The target here is a biofilm-associated protein, BapA-like and prefix-like domain-containing, from the bacterium Acinetobacter; the sequence shown may be only one domain of it. Proteins of this family sit on the bacterial surface and help cells stick together in biofilms.

Target sequence: MANVKIVSKKTHEILLEGQKDSLTLLEPSVVLLQVDIKDVNRIEKDGRNVKVTLKSGEVIIISDFFDSNGSGDSSKNTLAFENGLCI

The binder is a nanobody, a single antibody domain that reaches its target mainly through three loops, CDR1, CDR2 and CDR3. Residues in both chains are numbered sequentially along the sequences shown.

Starting nanobody: QVQLVESGGGLVQTGGSLRLSCAASGRTSSIILLGWFRQAPGKEREFVSSILWSSDQTFYANSVKGRFTISRDNAKNTVYLQMNSLKAEDTAVYYCAADVTKKGPLLRPESYGYWGQGTQVTVSS

Structure prediction before any mutation:
């Protein structure tokens, strides 16, 4: 589990906050993952989802992040890490 | 069409508890979000809590986080709002609301297409 904050891009309101290992996005959002990028082993696209694997072996799944299951990385969402890195 | 019927409102002392129920009927398979808004006299209808119908993912307004718990009965097409540690500021008409479109912001009443008639909650000191 990791501390996550989801902020709506439309309203700038906090939609969800807390320790999560899985979550689904329902509207264009910024996902603030309170994890240092140095602790991340891998970030993968899995269908429409983002799978973040930490060096600890922990996995965080962010569902419905990408616009499509295809090879493109088009998204209305942003994933941000503790050090300011965004994807 | 989705129909929503609330129950469980009433009068309670500060610090007390109430449990609201919202029974959904009709085309309940189309529901994406089901939850609660409230409206105090002279104020706009504000978000309280909702649950993603397909999972356990829940959302809470900051003013109720830690005091209110939303839950779902899988068999009854019903959601519950357990309200603990009630305060005078919780006095309002509570409305059940459903979103079947997934198009608008989930915290805004304009994004919900179906509404119950409301149930009064009054918290007295």
């Amino acid at each position: 589990m990791a501390n996550v904050k989801i902020v709506s891009k439309k309203t700038h309101e906090i939609l969800l906050e807390g320790q999560k290992d899985s979550l689904t996005l329902l509207e264009p959002s910024v996902v603030l993952l309170q994890v240092d990028i140095k602790d991340v082993n891998r970030i993968e696209k899995d269908g429409r989802n983002v799978k973040v694997t930490l060096k600890s072996g922990e996995v965080i799944i962010i569902s419905d992040f990408f616009d499509s299951n295809g090879s493109g990385d088009s998204s209305k969402n942003t994933l941000a890490f503790e050090n300011g890195l965004c994807i | 069409q989705v129909q929503l019927v609330e129950s469980g409102g009433g009068l309670v002392q500060t610090g007390g508890s109430l449990r609201l129920s919202c029974a959904a009927s009709g085309r309940t398979s189309s529901i994406i979000l089901l939850g609660w808004f409230r409206q105090a006299p002279g104020k706009e209808r504000e978000f309280v809590s909702s649950i993603l119908w397909s999972s356990d993912q829940t959302f809470y307004a900051n003013s109720v986080k830690g005091r209110f718990t939303i839950s779902r009965d899988n068999a009854k097409n019903t959601v519950y709002l357990q309200m603990n540690s009630l305060k005078a500021e919780d006095t309002a008409v509570y409305y059940c609301a459903a979103d079947v479109t997934k198009k608008g912001p989930l915290l805004r009443p304009e994004s919900y297409g179906y509404w119950g008639q409301g149930t009064q909650v009054t918290v007295s000191s």

The site on the target is a greasy patch with a polar rim. Its strands supply L15, L16, L23, T24 and L25, while nearby loops add T11, E13, I14, L26, E27, R48 and D64. In the starting model, the nanobody's L33, L52, Q57 and F59 covered the leucines and T24, and its CDR3 ran from K102, paired with the target's D64, to R108, paired with the target's E13. Structures and outcomes alike are computed, not measured: each variant's interface was modelled, and its effect on binding was predicted from that model.

The first variant carried two mutations, L52I in CDR2 and L106Y in CDR3. It was far less likely to bind, by the model. In the parent, L52 rested against the target's T24 and L26, while L106 covered L15 and L26 and its backbone hydrogen-bonded to E27. The variant had no reliable modelled placement, so its new contacts can't be read. Tyrosine is bulkier and more polar than leucine, which may have suited this greasy spot poorly, but the pair was tested together.

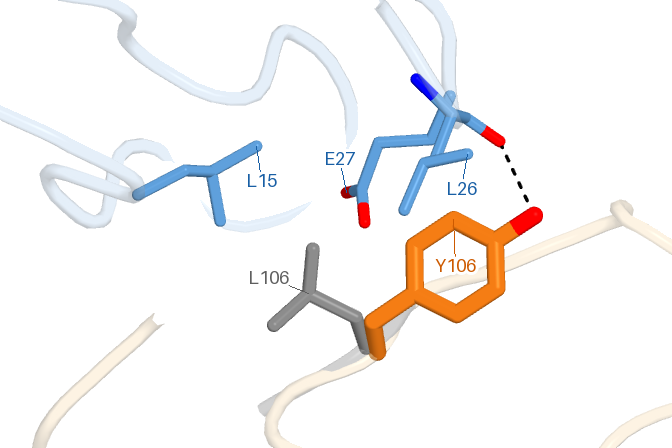
Binder mutation L106Y beside the target's L15, L26 and E27, with the old side chain in gray, the new one in orange and the target's residues in blue. The close-ups each come from a single predicted structure, whose polar contacts are dashed; only those that persist from model to model count as bonds in the text.

Next came L107G and R108G, neighbors in CDR3. Predicted binding was sharply reduced. The parent's L107 had nestled against the target's E13 and L15, and R108 had touched T11 while forming a salt bridge with E13. Glycine has no side chain to do either job, a likely reason that the model lost its grip on the interface. Which loss mattered more is not known.

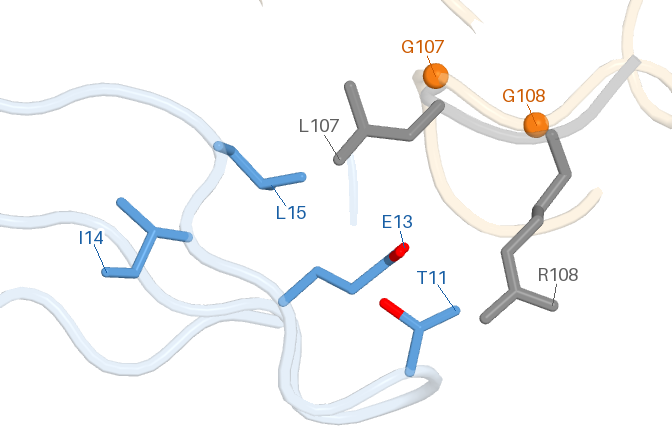
Binder mutations L107G and R108G, laid onto the earlier design's pose, near the target's T11, E13, I14 and L15.

L106I then changed a single CDR3 residue, swapping one greasy side chain for another of the same size but a different shape. The variant was a better predicted binder and became the parent. The listed contacts did not change: I106 still covered the target's L15 and L26, and its backbone still hydrogen-bonded to E27. Isoleucine's branching may fit the patch a little better, though the contacts alone don't show it.

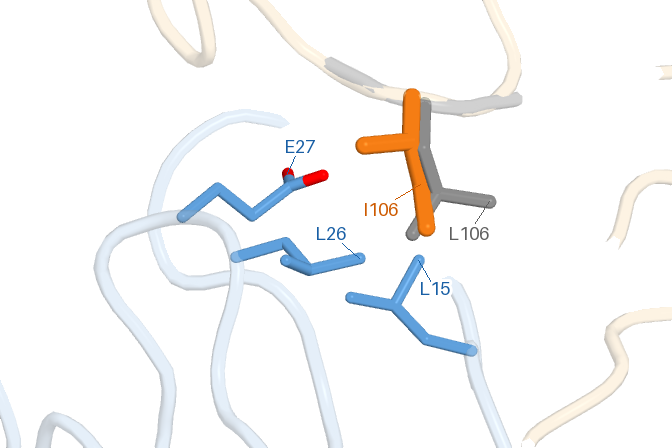
Binder mutation L106I beside the target's L15, L26 and E27.

Another pair joined F59E in CDR2 to L107Y in CDR3. This variant was a much poorer predicted binder, and the parent stayed. F59 had lain across the target's L15, L16 and L26, and L107 against E13 and L15; no dependable pose replaced them. Putting a negative charge among three leucines is a plausible cause, but L107Y could have contributed too.

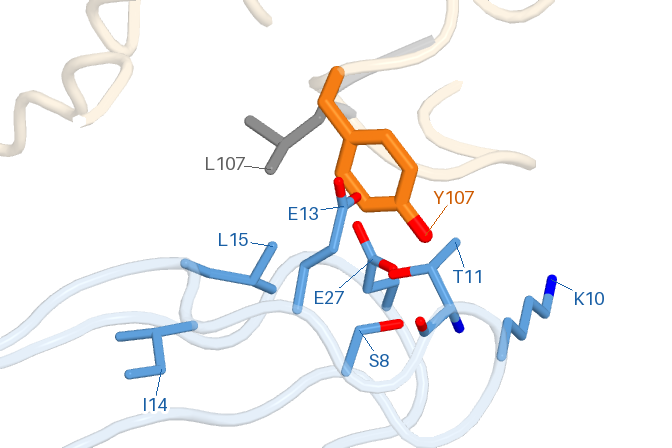
Binder mutation L107Y, laid onto the earlier design's pose, near the target's T11, E13, I14 and L15.

S54N in CDR2 and R108H in CDR3 were made together. Predicted binding was improved, and both mutations were carried forward. Residue 54 had no steady contact with the target before or after. At 108, arginine's salt bridge with the target's E13 gave way to a hydrogen bond from histidine, which also lay against E13, while the neighboring P105 lost its contact with K10. Histidine's smaller, polar ring may suit E13 well, but the gain belongs to the pair.

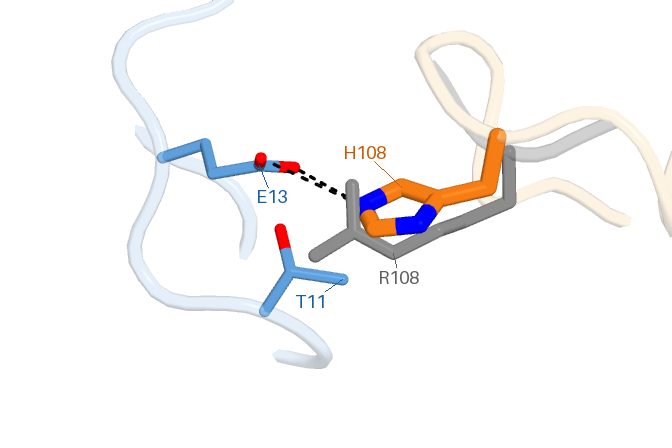
Binder mutation R108H beside the target's T11 and E13.

The following variant combined F59K in CDR2 with G104R in CDR3, adding two positive charges. It was far less likely to bind, by the model. F59 had covered the target's L15, L16 and L26, whereas G104 had only grazed K10, L26 and E27. With no trustworthy pose, the new contacts are unknown. A charged lysine is a poor match for leucines, which may explain part of the drop.

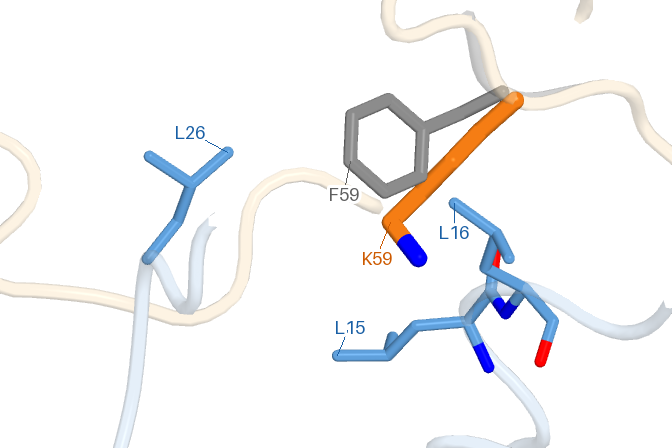
Binder mutation F59K, laid onto the earlier design's pose, near the target's L15, L16 and L26.

L33V in CDR1 was paired with Q57R in CDR2. Predicted affinity was greatly reduced. The parent's L33 had pressed on the target's L26, and Q57 had done two things at once: its side chain lay against L16, L23 and T24 and hydrogen-bonded to the backbone of T24. The model could not settle the variant at the site. Arginine is longer than glutamine and charged, so it may not have fitted beside those leucines, but valine's share can't be separated out.

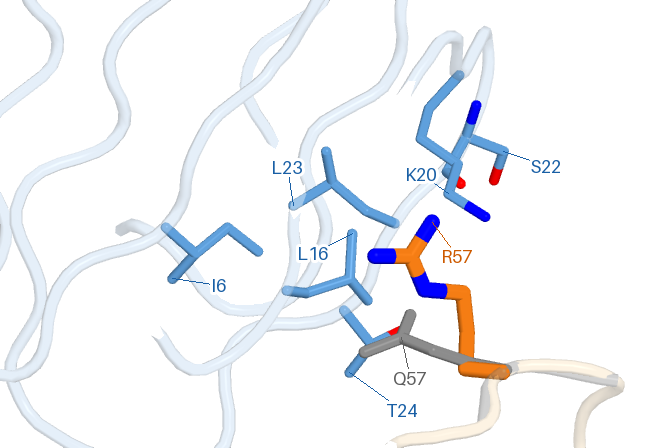
Binder mutation Q57R, laid onto the earlier design's pose, near the target's L16, L23 and T24.

F59Y and L107F, in CDR2 and CDR3, kept both positions aromatic or greasy. Predicted binding was essentially unchanged, so the parent was kept. Y59 still covered the target's L15, L16 and L26, and F107 still touched E13 and L15. Around them, I106 lost its contact with L15, and H108 shifted its packing from E13 to T11. Similar side chains probably preserved most of the interface.

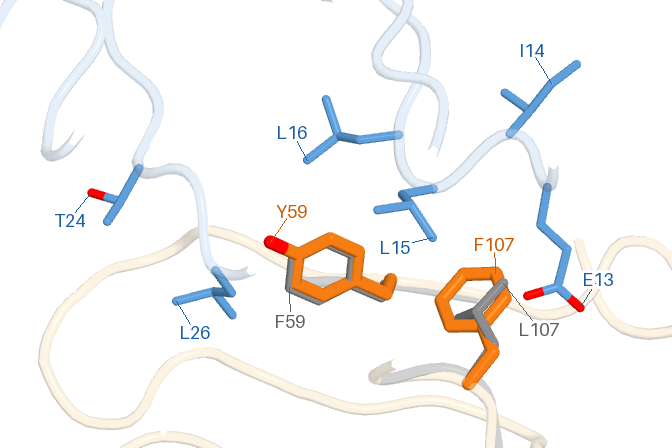
Binder mutations F59Y and L107F among the target's E13, L15, L16 and L26.

L33R tested the CDR1 position alone. It was a far poorer predicted binder. L33 had sat against the target's L26, one greasy side chain on another, and no reliable pose emerged with arginine there. Here the drop can be assigned to one mutation, and a long, charged side chain facing a leucine is the likely reason.

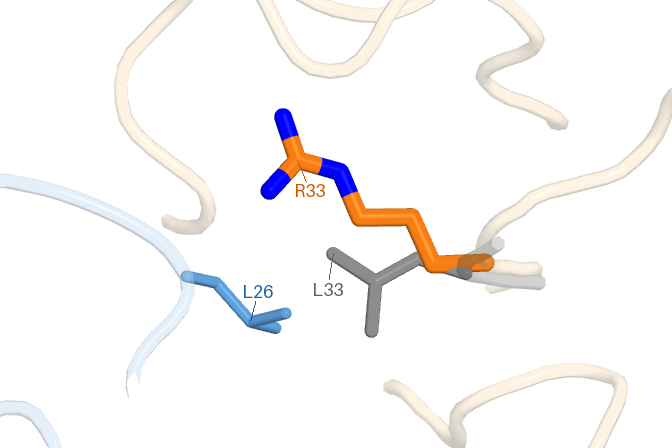
Binder mutation L33R beside the target's L26.

Q57F in CDR2 came with K102L in CDR3, each replacing a polar side chain with a greasy one. The variant was expected to bind far more weakly. Q57 had hydrogen-bonded to the backbone of the target's T24 and packed against L16, L23 and T24. K102 had touched L26 and formed a salt bridge with D64, despite having the positively charged R48 nearby. Neither phenylalanine nor leucine has a side chain that can replace those polar links, which may be why the modelled interface became unreliable.

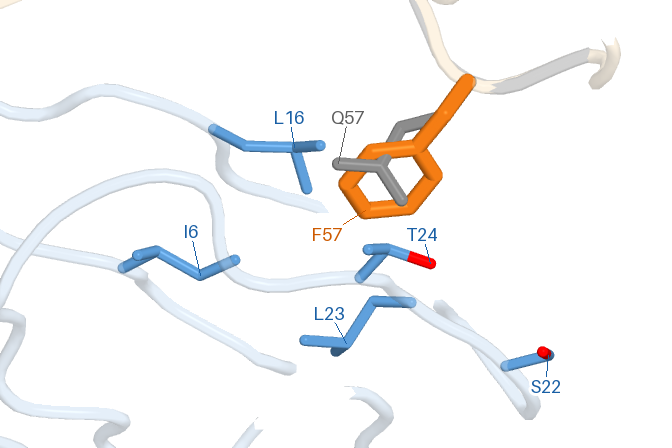
Binder mutation Q57F, laid onto the earlier design's pose, near the target's L16, L23 and T24.

G104R was then tried by itself in CDR3. Predicted binding was reduced, plainly but less drastically than in many other variants. Arginine actually gained contacts, packing on the target's L26 and E27 and hydrogen-bonding to the backbone of L26. Meanwhile K102 lost its contact with L26, and I106 lost its contact with L15. The bulky newcomer may have crowded its neighbors, so the new contacts cost others.

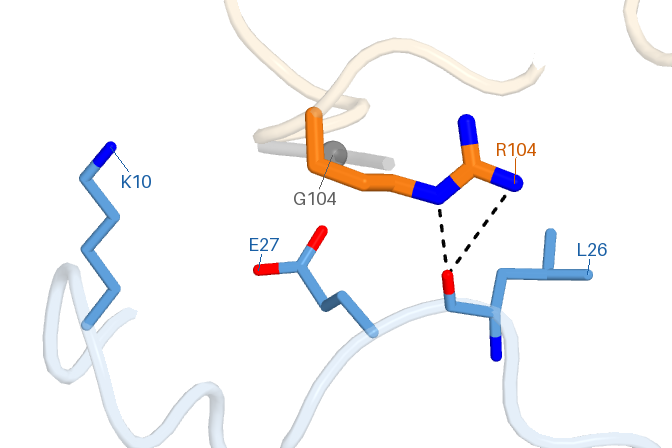
Binder mutation G104R beside the target's K10, L26 and E27.

P105E and L107Y, both in CDR3, formed the next variant. By the model it was much less likely to bind. P105 had touched the target's T11, and L107 had packed against E13 and L15, but the variant gave no firm pose to compare. Both mutations add polarity where the parent had nonpolar side chains, a possible cause. The pair can't say which one was to blame.

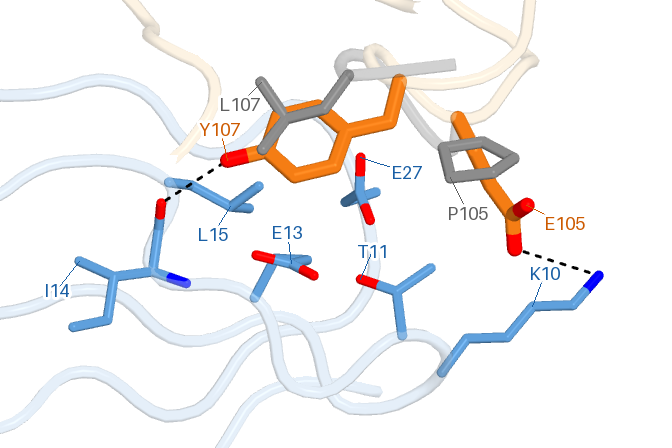
Binder mutations L107Y and P105E near the target's K10, T11, E13 and L15.

K103L, again in CDR3, was a single mutation. It sharply reduced predicted affinity. K103's one listed contact was a hydrogen bond from its backbone to the target's K10, and a leucine has a backbone too. The contacts therefore don't explain why the model lost a dependable interface.

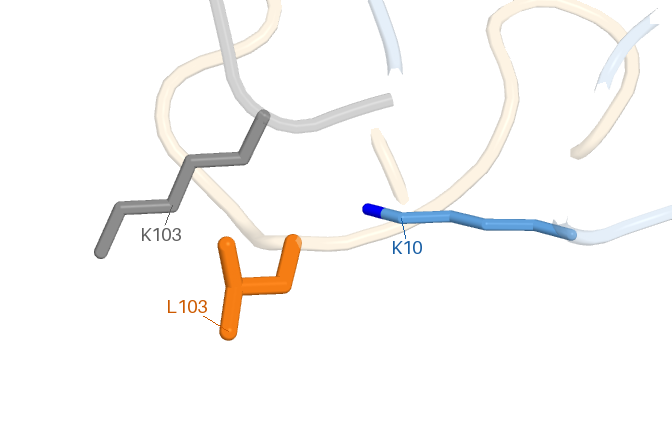
Binder mutation K103L, laid onto the earlier design's pose, near the target's K10.

D99L and K102R changed two more CDR3 residues. The variant was a better predicted binder and became the new parent, carrying both mutations. Residue 99 made no steady contact with the target in either form. At 102, arginine kept the salt bridge with the target's D64 and gained a side-chain hydrogen bond to the backbone of L25, though it no longer packed on L26 and still had R48 close by. Arginine can form several hydrogen bonds while keeping its positive charge, which may have helped; D99L's part is unknown.

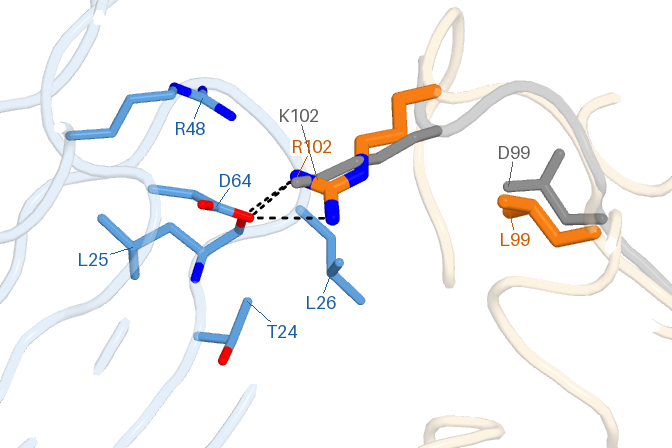
Binder mutations K102R and D99L near the target's L25, L26, R48 and D64.

I32Y in CDR1 was joined by G104L in CDR3. Predicted binding was greatly reduced. Neither position had done much: I32 had grazed the target's L26 and lost even that, while residue 104 stayed at the edge of E27. Elsewhere, K103 gained a backbone-to-backbone hydrogen bond with L26 and H108 gained packing on T11, but R102 lost its hydrogen bond to the backbone of L25. That loss may have mattered, though it seems small for so large a drop.

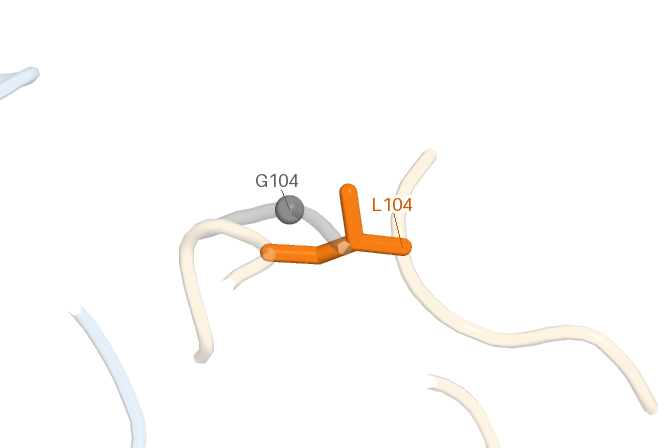
Binder mutation G104L, with no target residue close enough to be drawn.

The next variant carried L33I in CDR1 and H108V in CDR3. It was a far poorer predicted binder. I33 still packed on the target's L26, as L33 had. V108, however, made no steady contact, and the hydrogen bond to E13 was gone. Valine's side chain can't form one, so this is the clearest visible loss, although L33I may also have played a part.

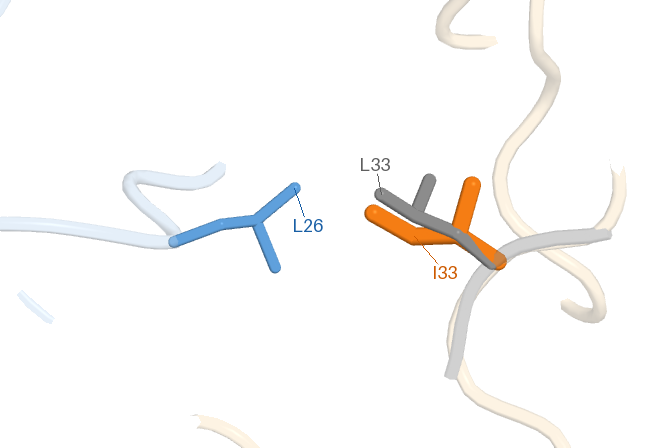
Binder mutation L33I beside the target's L26.

L33G and R102S trimmed a side chain in CDR1 and another in CDR3. This variant was much less likely to bind, by the model. G33 no longer reached the target's L26. S102 merely skimmed L26 and E27, giving up the salt bridge with D64 and the hydrogen bond to the backbone of L25. Serine is short and uncharged, so it could not replace arginine; both losses probably hurt, in unknown proportion.

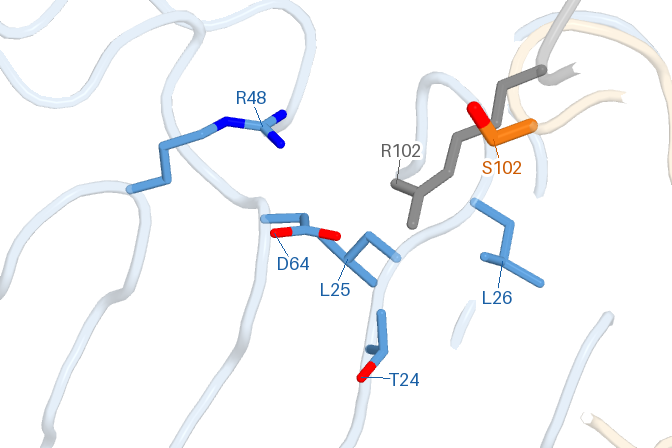
Binder mutation R102S near the target's L25, L26, R48 and D64.

I106P returned to the middle of CDR3 as a single mutation. Predicted affinity fell steeply. The parent's I106 had covered the target's L15 and L26 and hydrogen-bonded through its backbone to E27. P106 kept to L26 and E27 but lost both L15 and that hydrogen bond. F59 also lost L16, and L107 lost E13. Proline's rigid ring probably disturbed the loop as well as the contact.

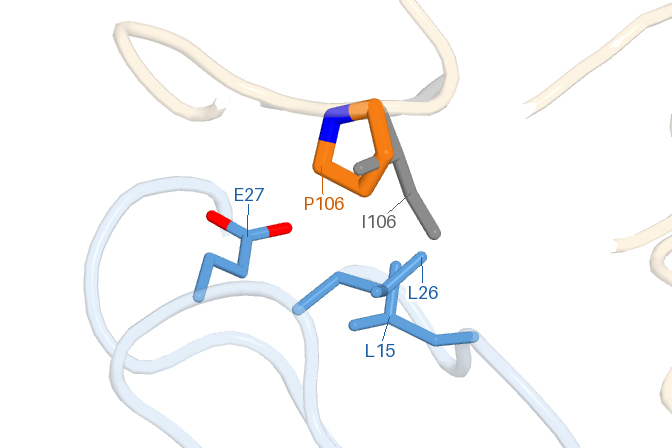
Binder mutation I106P beside the target's L15, L26 and E27.

Q57F was also tested alone in CDR2. It was a much poorer predicted binder, so the parent stood. Q57 had packed on the target's L16, L23 and T24 and hydrogen-bonded to the backbone of T24, and no reliable pose formed without it. Phenylalanine is greasy enough for the leucines, but its side chain can't make that hydrogen bond, which is the likeliest reason for the drop.

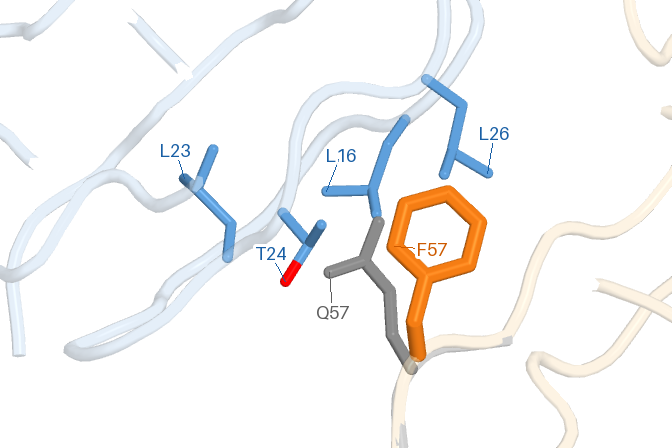
Binder mutation Q57F, laid onto the earlier design's pose, near the target's L16, L23, T24 and L26.

The best design overall was therefore the parent set by D99L and K102R. It differs from the starting nanobody by S54N, D99L, K102R, L106I and R108H, and it was a far better predicted binder, with a confidently modelled interface.

Final nanobody: QVQLVESGGGLVQTGGSLRLSCAASGRTSSIILLGWFRQAPGKEREFVSSILWNSDQTFYANSVKGRFTISRDNAKNTVYLQMNSLKAEDTAVYYCAALVTRKGPILHPESYGYWGQGTQVTVSS

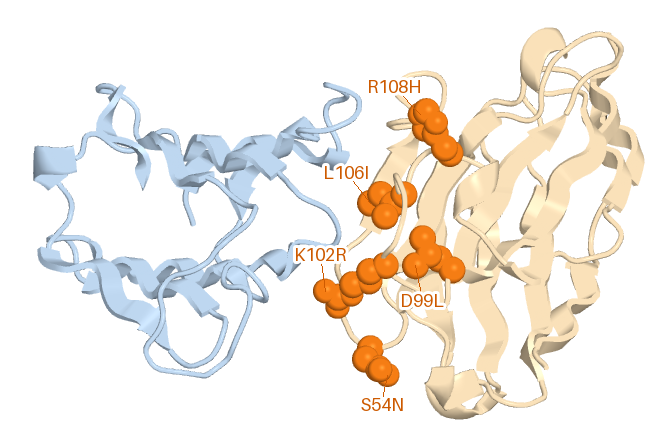
The whole final complex, with the target in pale blue, the binder in pale orange and the side chains that differ from the start as orange spheres.

For this target, the predictions favor a binder that covers the leucine patch with greasy side chains and meets the rim with well-placed polar ones. At 33, leucine did best: arginine alone was costly, and valine, isoleucine and glycine all appeared in variants that fell, though always with a partner mutation. Position 59 favors an aromatic side chain, since tyrosine was tolerated while glutamate and lysine came with large drops, again in pairs. Position 106 favors isoleucine over leucine, and proline should be avoided there. Position 107 seems to want a greasy side chain, leucine or phenylalanine; glycine and tyrosine appeared only in variants that did poorly.

Among the polar positions, 57 favors glutamine, which can touch the leucines and still hydrogen-bond to the backbone of the target's T24. Position 102 favors a positive charge facing D64, with arginine the leading choice, though its gain came alongside D99L. Position 108 favors a side chain that can engage E13, with histidine ahead of arginine, though that gain was shared with S54N. K103 is best left alone, even though its contacts don't say why, and glycine at 104 looks safest, since arginine there reduced predicted binding even as it added contacts. The broader lesson is that an added contact helps only if its neighbors keep theirs, and that charge placed against the leucines is the thing most worth avoiding.